# A nanobody against phosphoheptose isomerase 1

The nanobody covers a patch of helices and loops on phosphoheptose isomerase 1 from the Terrabacteria group. This surface includes the target's C-terminal end and mixes nonpolar side chains, charged groups and exposed backbone.

Target sequence: MAIQEHVQSLVERYPVLEVNQSQIEETYHLFMKTIQSGGTIYMCGNGGSYSDGQHIVGELLKSFDKKRELNSRITEKLVSEYAEEGRYLADNLEAGIDSMVLGSQDAFAYAFSNDVDANLVFAQDLLTRGTEKDTLLCLSSSGNSKNVKYAAMIGKMIGMNVILLSGQQQGTIGEYTNCNILVPETETYKIQELHLPIYHCLCLAVEDSLF

Starting nanobody: QVQLVESGGGLVQAGGSLRLSCAASGITVSKDNMGWYRQAPGKQRELVAAIANGGYTFYGDFVKGRFTISRGNAKNTVYLQMNSLSVEDTAVYYCAAYDSWGSLKGLDDPENYAYWGQGTQVTVSS

Co-folded model of the target and the binder:
């Protein structure tokens, strides 16, 4: 199923998202560019948006709606090395898409928050890991979260793709991005409710294209 | 063992067409990511086209619109249809199979491909 069909299905279920179609498609293409170049898809956000980032990682690292079988080469190597346990590994492990939530290493996050500045945890994590091949998806209902903004600034400086998923306003974060998905809501919980079907759509489309 | 055997190369006039084939054994092309690369004399190997397991295709910037990658799953074969050929397309063309270790990364990077054919020469005359 092509990205256009996935986006059409999304809009049929959520008509208010019609205004976001082109940015959702652009985001898909930026994700695909990162994957084809060997980069990593990073997410950052606070509270429920942090949990949304974790949800996206869970949809990318393993099968979501479609079995992502290991390729025949890996399967044969596992069986050659480990016989029946190799078959068990090959039959049950799944191909994945490299992705990560910034700030997810607790020892680093607590230490840097204590020793330097809590607002810089995401930016520091991205500075250490990020390359120009990568994509950063910023999730911020207001578009103005400082710690997310600093990560977006670092992502832009590195030259990676930077995307904002927000409410009706892009805020200060949107100044540092390649693409802004601005759902037509203003209250945080309503914004986050509309973010979920969008990132399901993106994960389904990426999976369907690659597996 | 994995073997990739290219065919269909040769001499062609500028503006002409060729169809390259890559017969695979030891892998299943419908379950693997496959690519075509080329190398002209004195140049580095560069991506021509790749096809992901799911069917997504992508191309090197120089190709846009002229070439099409596809696969014939019944024949376990990958194809490259090349149209509107020019002298700059003269190179050895290689079929390659991706080295995936559980993460789908770098389909456009030749270092991530574990298996390569011996290549087929394409020569475009003016």
């Amino acid at each position: 199923m092509a990205i256009q069909e996935h986006v059409q299905s999304l809009v049929e279920r959520y008509p208010v998202l019609e205004v976001n179609q082109s940015q959702i498609e652009e985001t898909y293409h930026l994700f695909m560019k990162t994957i084809q170049s060997g980069g990593t898809i990073y997410m950052c956000g606070n509270g429920g948006s942090y949990s949304d980032g974790q949800h996206i990682v869970g949809e990318l690292l393993k099968s979501f709606d479609k079995k992502r079988e290991l390729n025949s080469r890996i399967t044969e190597k596992l069986v050659s090395e480990y016989a029946e346990e190799g078959r068990y590994l090959a039959d049950n492990l799944e191909a994945g898409i490299d992705s990560m939530v910034l700030g997810s290493q607790d020892a680093f996050a607590y230490a840097f928050s204590n020793d330097v500045d809590a607002n810089l945890v995401f930016a520091q994590d991205l500075l250490t890991r990020g390359t120009e091949k990568d994509t950063l998806l910023c999730l911020s209902s207001s578009g103005n979260s400082k710690n997310v903004k600093y990560a977006a600034m670092i992502g832009k400086m590195i030259g990676m793709n930077v995307i904002l998923l927000s409410g009706q306003q892009q805020g200060t974060i949107g100044e540092y991005t390649n693409c802004n998905i601005l759902v037509p809501e203003t209250e945080t919980y309503k914004i986050q409710e509309l973010h979920l079907p969008i990132y399901h759509c993106l994960c389904l489309a990426v999976e369907d294209s690659l597996f | 063992q994995v073997q990739l055997v290219e065919s269909g190369g040769g001499l062609v006039q500028a503006g002409g067409s060729l169809r390259l084939s890559c017969a695979a054994s030891g892998i299943t092309v419908s379950k693997d990511n496959m690519g075509w690369y080329r190398q002209a004399p004195g140049k580095q190997r560069e991506l021509v086209a790749a096809i992901a397991n799911g069917g997504y295709t992508f191309y090197g910037d120089f190709v846009k619109g002229r070439f099409t990658i596809s696969r014939g799953n019944a024949k376990n074969t990958v194809y490259l249809q090349m149209n509107s050929l020019s002298v700059e397309d003269t190179a050895v063309y290689y079929c390659a199979a991706y080295d995936s270790w559980g993460s789908l990364k770098g389909l456009d990077d030749p270092e991530n491909y574990a298996y390569w054919g011996q290549g087929t020469q394409v020569t475009v005359s003016s």

All structures and outcomes here are computed, and none comes from an experiment. Numbering is sequential along each chain, not by an antibody scheme. Each round makes mutations in the parent, the best nanobody so far.

## CDR1 and the contacts of CDR2 and CDR3

What does I27V do in CDR1? It is predicted to be tolerated, with about the same affinity, and the parent stays. Both isoleucine and the smaller valine only graze target S72, so there seems to be little contact to lose.

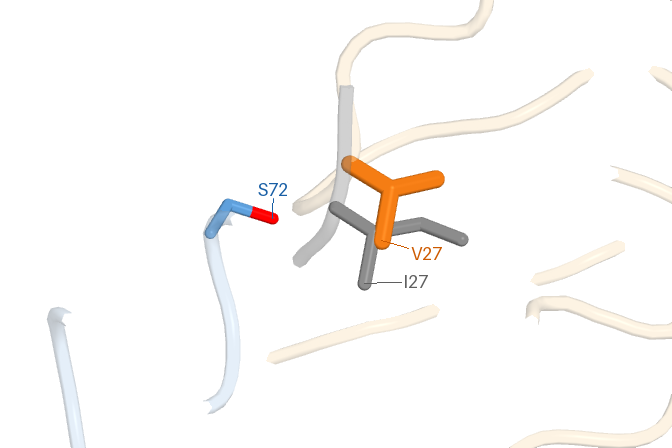
I27V is shown beside target S72, with the old side chain gray, the new one orange and the target blue. Each close-up shows one of several predicted models, with close polar atoms joined by dashes; the text follows the consensus of the predictions, so the two can differ.

How does the binder fare with F58G in CDR2 plus G102R and K105R in CDR3? Predicted affinity is lower. In the parent, F58 rests against target Q36, G102 forms a backbone hydrogen bond with target G96, and K105 makes a salt bridge with target D98. The variant cannot be placed reliably on the target. Removing a ring or crowding a glycine site could hurt, but neither effect is isolated.

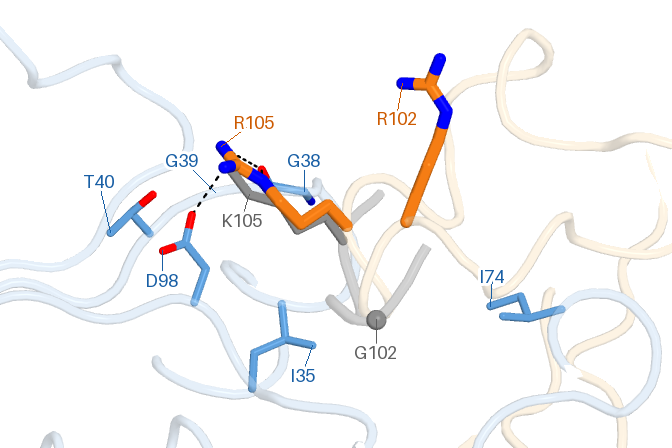
K105R and G102R appear with target I35, G38, G39, T40, I74 and D98.

What follows from N53V in CDR2? It is predicted to stabilize the complex and is carried forward. Both residues only brush target L210 and F211. Valine may suit these nonpolar neighbors better than an amide does, although the contacts show no clear difference.

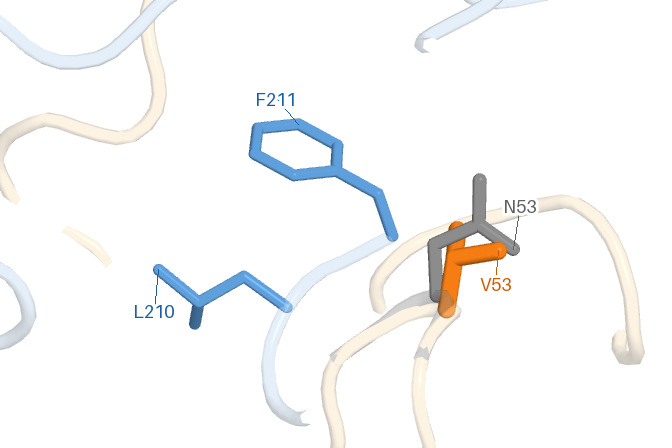
N53V is shown with target L210 and F211.

## Along CDR3

What is the effect of D108L? It is predicted to be harmful. The parent's D108 shares a backbone hydrogen bond with target Q36 and both touches and hydrogen-bonds to target S37. Leucine's side chain cannot make polar bonds, which may matter, but the variant's placement is too uncertain to tell.

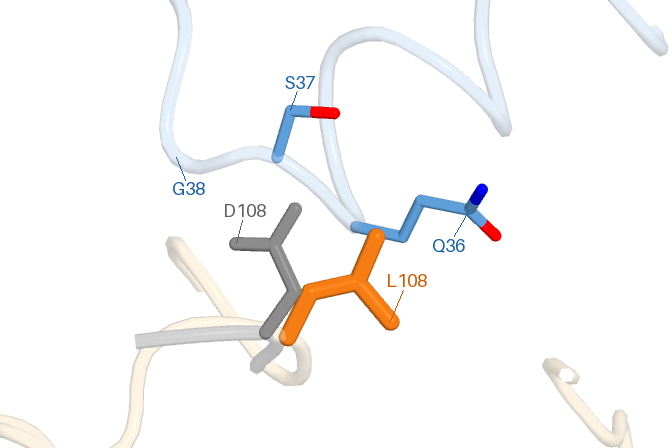
D108L appears with target Q36, S37 and G38.

And Y98M, near the start of the loop? This mutation is predicted to destabilize the complex. The backbone of Y98 hydrogen-bonds to target R73, whereas M98 keeps no consistent contact, and binder Y115 gains a bond to R73 instead. Methionine has the same backbone groups, so the effect may be indirect, through loop shape.

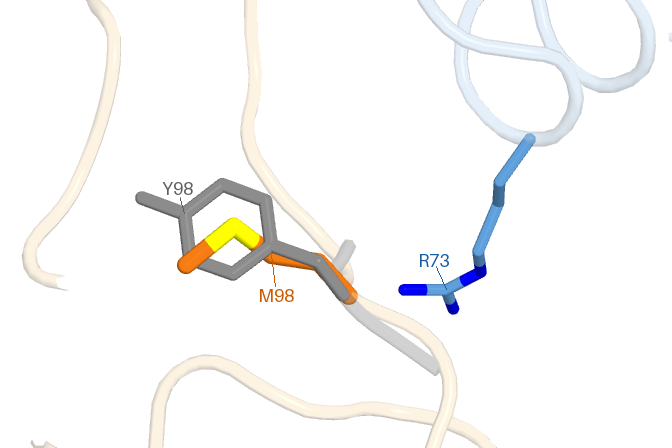
Y98M is shown with target R73.

What happens when L104I and Y115E come together? Predicted affinity is higher, and the pair enters the parent. I104 keeps the backbone bond to target G96 and the contact with L210, and also reaches F211. E115 lies against target R73, as the tyrosine does.

Elsewhere, binder Y56 and F58 gain contacts with target Y28 and M32, respectively. Binder G106 gains a backbone bond to target I35, while binder G55 loses one to target S209. Better nonpolar packing is a plausible cause, but neither mutation can be credited alone.

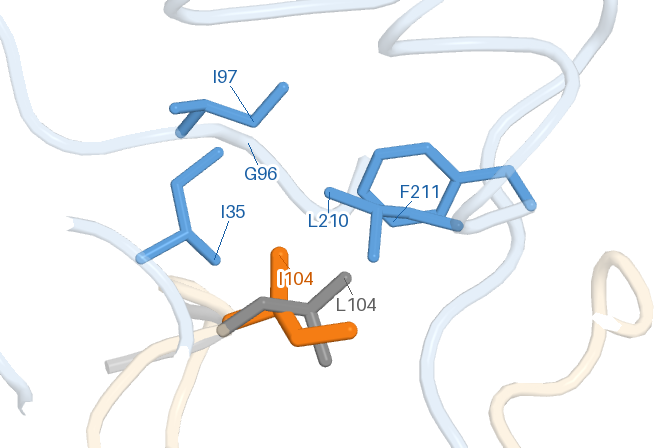
L104I appears among target I35, G96, I97, L210 and F211.

## Across the binding loops

How do V53L in CDR2 and G106E in CDR3 affect the complex? They are predicted to be highly damaging. In the parent, V53 touches target F211, and G106 bonds to the backbone of target I35 and Q36. No dependable arrangement emerges for the variant. Such a close backbone approach may leave no room for glutamate, though the larger leucine could also contribute.

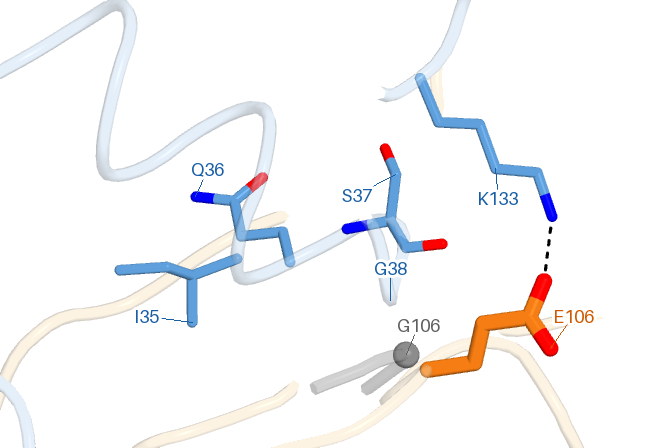
G106E is shown with target I35, Q36, S37, G38 and K133.

What about N33P in CDR1 with W101F and E115Y in CDR3? The combination is predicted to be advantageous and becomes the parent. N33 skims target L210, while P33 has no persistent contact. W101 lies against target I74, K77 and L78, and the smaller F101 keeps only I74. The restored Y115 still meets target R73.

The backbones of binder Y59 and S100 gain hydrogen bonds to target Q36 and N71, respectively, and binder K105 gains packing against target D98. Binder Y98 loses its bond to R73, so that bond appears dispensable. The loops may settle better overall, but the round does not show which mutation is responsible.

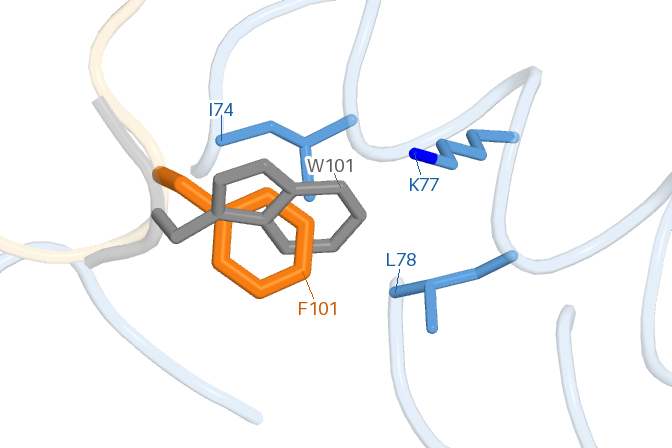
W101F appears with target I74, K77 and L78.

What results from D32E, V53I and G102N, one in each CDR? Predicted affinity is much lower. E32 turns a faint contact into hydrogen bonds with target S72, and I53 sits more closely against target F211. However, N102 loses the glycine's backbone bond to target G96, and binder Y59 loses its bond to target Q36. These losses may outweigh the gains, perhaps because position 102 needs glycine's small size or backbone freedom.

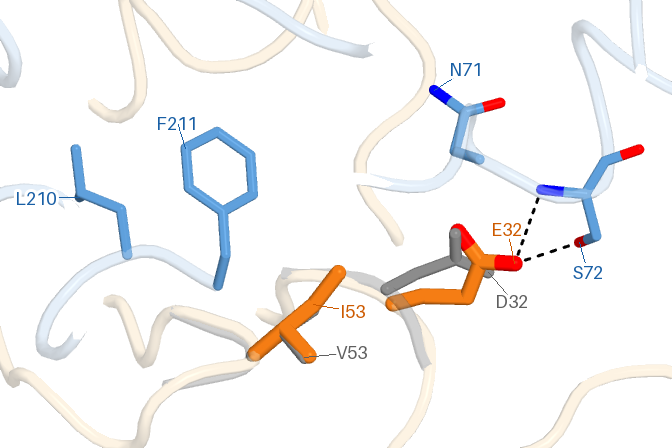
D32E and V53I are shown with target N71, S72, L210 and F211.

## The charged residues of CDR3

How does the parent respond to D99E, K105Y and D108Y? Together they are predicted to destabilize the complex greatly. The salt bridge from position 99 moves from target R73 to K77, Y105 cannot replace lysine's bridge to target D98, and Y108 touches target Q36 without the backbone bond. Binder Y59 also loses its bond to Q36. Binder I104 now just rests on target G96, losing its hydrogen bond there and its contact with target L210. The disruption is too widespread to assign to one mutation.

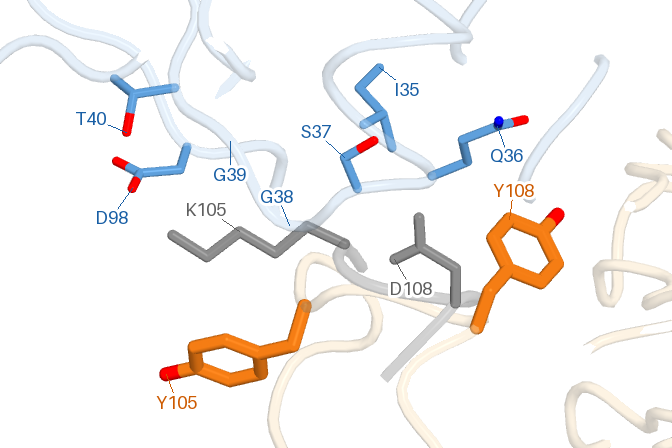
K105Y and D108Y appear with target I35 through T40 and D98.

What does D108H do alone? It is predicted to be very harmful. Histidine keeps the backbone bond and packing with target Q36 and even adds a hydrogen bond to it, but binder Y59 loses its own bond to Q36. The ring may disturb how this glutamine is shared between the loops, though the contacts hardly explain so large an effect.

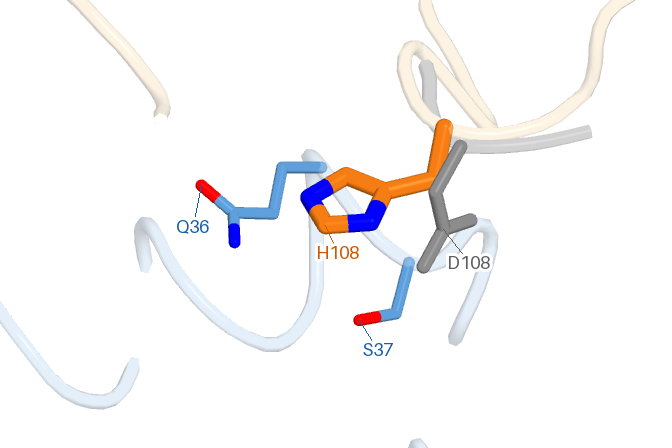
D108H is shown with target Q36 and S37.

## CDR2 and its CDR3 neighbors

What comes of adding a methyl group in CDR2 with G54A? Predicted affinity is far lower. Alanine touches target S209, L210 and F211, but the glycine's backbone bond to L210 disappears, as does the one between binder Y56 and target S209. The methyl probably holds the two backbones apart.

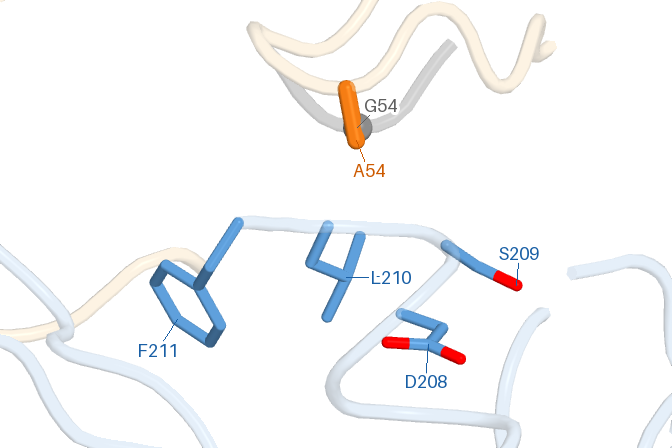
G54A appears with target D208, S209, L210 and F211.

How do D99E, K105F and D108F fare in CDR3? They are predicted to be severely damaging. The new residues still touch the target, but the salt bridges to target R73 and D98 are gone, along with the backbone bond from position 108 to target Q36. Binder Y59 and I104 lose their bonds to target Q36 and G96, and binder F58 leaves target L210. Packing seems a poor substitute for these polar links.

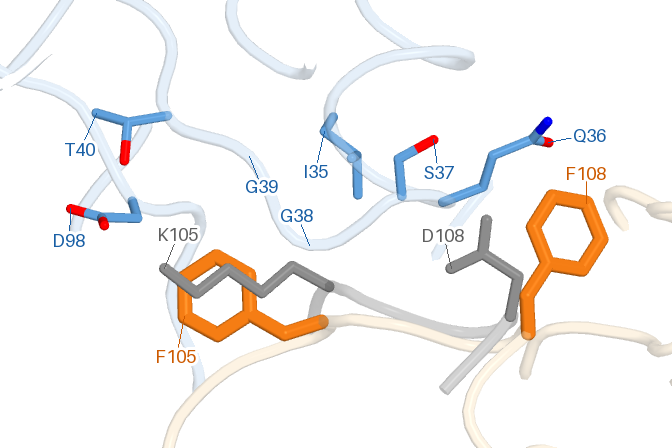
K105F and D108F are shown with target I35 through T40 and D98.

What is the outcome of Y59E in CDR2? It is predicted to destabilize the complex. Y59 bonds to target Q36 through its backbone, while E59 makes only glancing contact. The tyrosine ring may help hold that backbone in position.

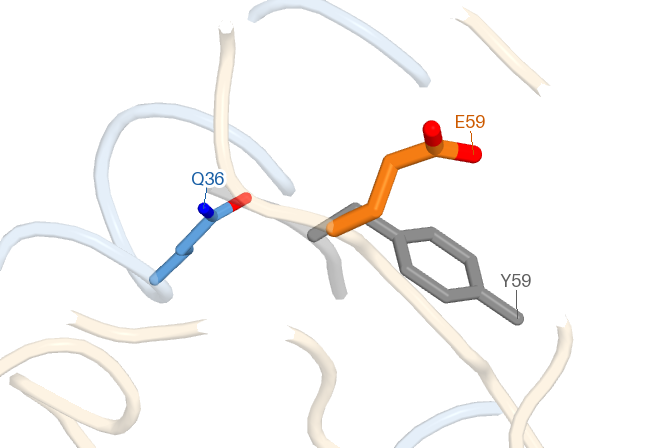
Y59E appears beside target Q36.

And Y56K, in the same loop? Predicted affinity is much lower. Lysine retains the contacts with target M32 and S209, including the backbone bond, but loses target Y28. A flexible, charged chain probably covers this largely nonpolar patch less well than an aromatic ring.

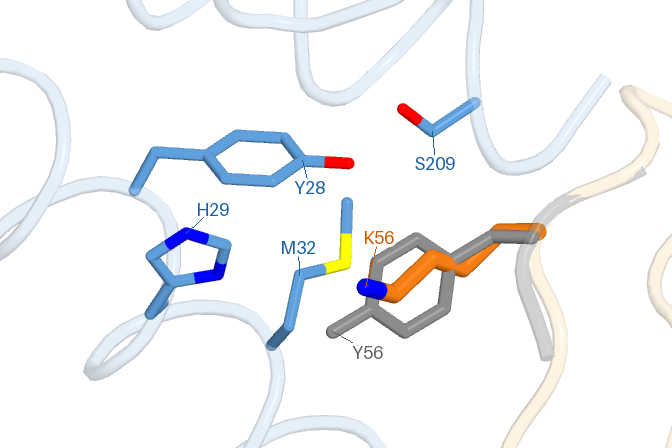
Y56K is shown with target Y28, H29, M32 and S209.

What do S103G, D108L and A114E do in CDR3? The set is predicted to be strongly harmful. Position 103 stays in light contact with target G96 but no longer brushes D98. L108 keeps its backbone bond and packing with target Q36, and E114 turns a marginal contact with target R73 into a salt bridge. Binder Y59 and G102, however, lose their bonds to target Q36 and G96, which may outweigh the new bridge. D108L is unfavorable alone in an earlier parent, but its share here is unknown.

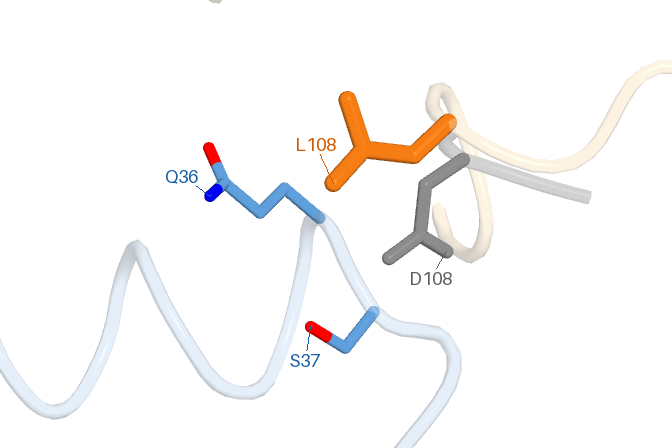
D108L appears with target Q36 and S37.

## The whole interface

The best design carries N33P, N53V, W101F and L104I, with position 115 back at its starting tyrosine. Its predicted affinity is much higher than that of the starting nanobody, and its interface is modelled with confidence.

Final nanobody: QVQLVESGGGLVQAGGSLRLSCAASGITVSKDPMGWYRQAPGKQRELVAAIAVGGYTFYGDFVKGRFTISRGNAKNTVYLQMNSLSVEDTAVYYCAAYDSFGSIKGLDDPENYAYWGQGTQVTVSS

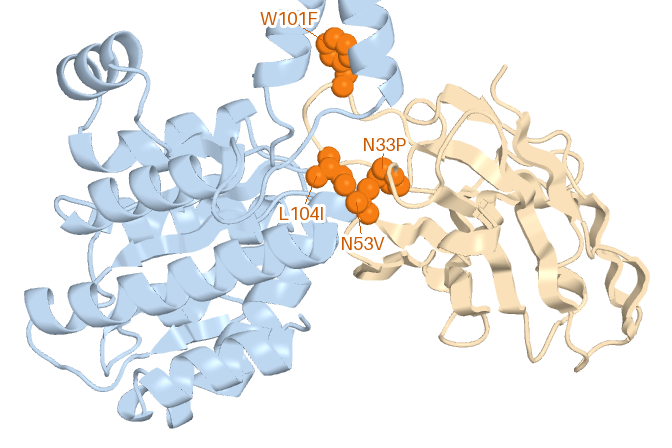
The final complex shows the target in pale blue and the binder in pale orange, with side chains that differ from the start as orange spheres.

The predictions favor a binder that lays its backbone closely against this target. Binder G54 and Y56 pair with target L210 and S209, binder G102 and I104 with target G96, and binder residues 106 to 108 with target I35 and Q36. Glycine is favored at 54, and probably at 102 and 106, where the evidence comes only from combined mutations.

Among side chains, the predictions favor tyrosine at 56, 59 and 98, valine at 53 and aspartate at 108. The best design also covers nonpolar target surface with F58, F101 and I104, and pairs its D99 and K105 with target R73 and D98, although none of these five positions is tested alone.

The changes to avoid are added bulk at the glycines, charge in place of the CDR2 tyrosines, and bulky replacements for D108 or, less certainly, K105. Variants that add a contact while giving up the bond from binder Y59 to target Q36, or the backbone pairing at G54, consistently have lower predicted affinity.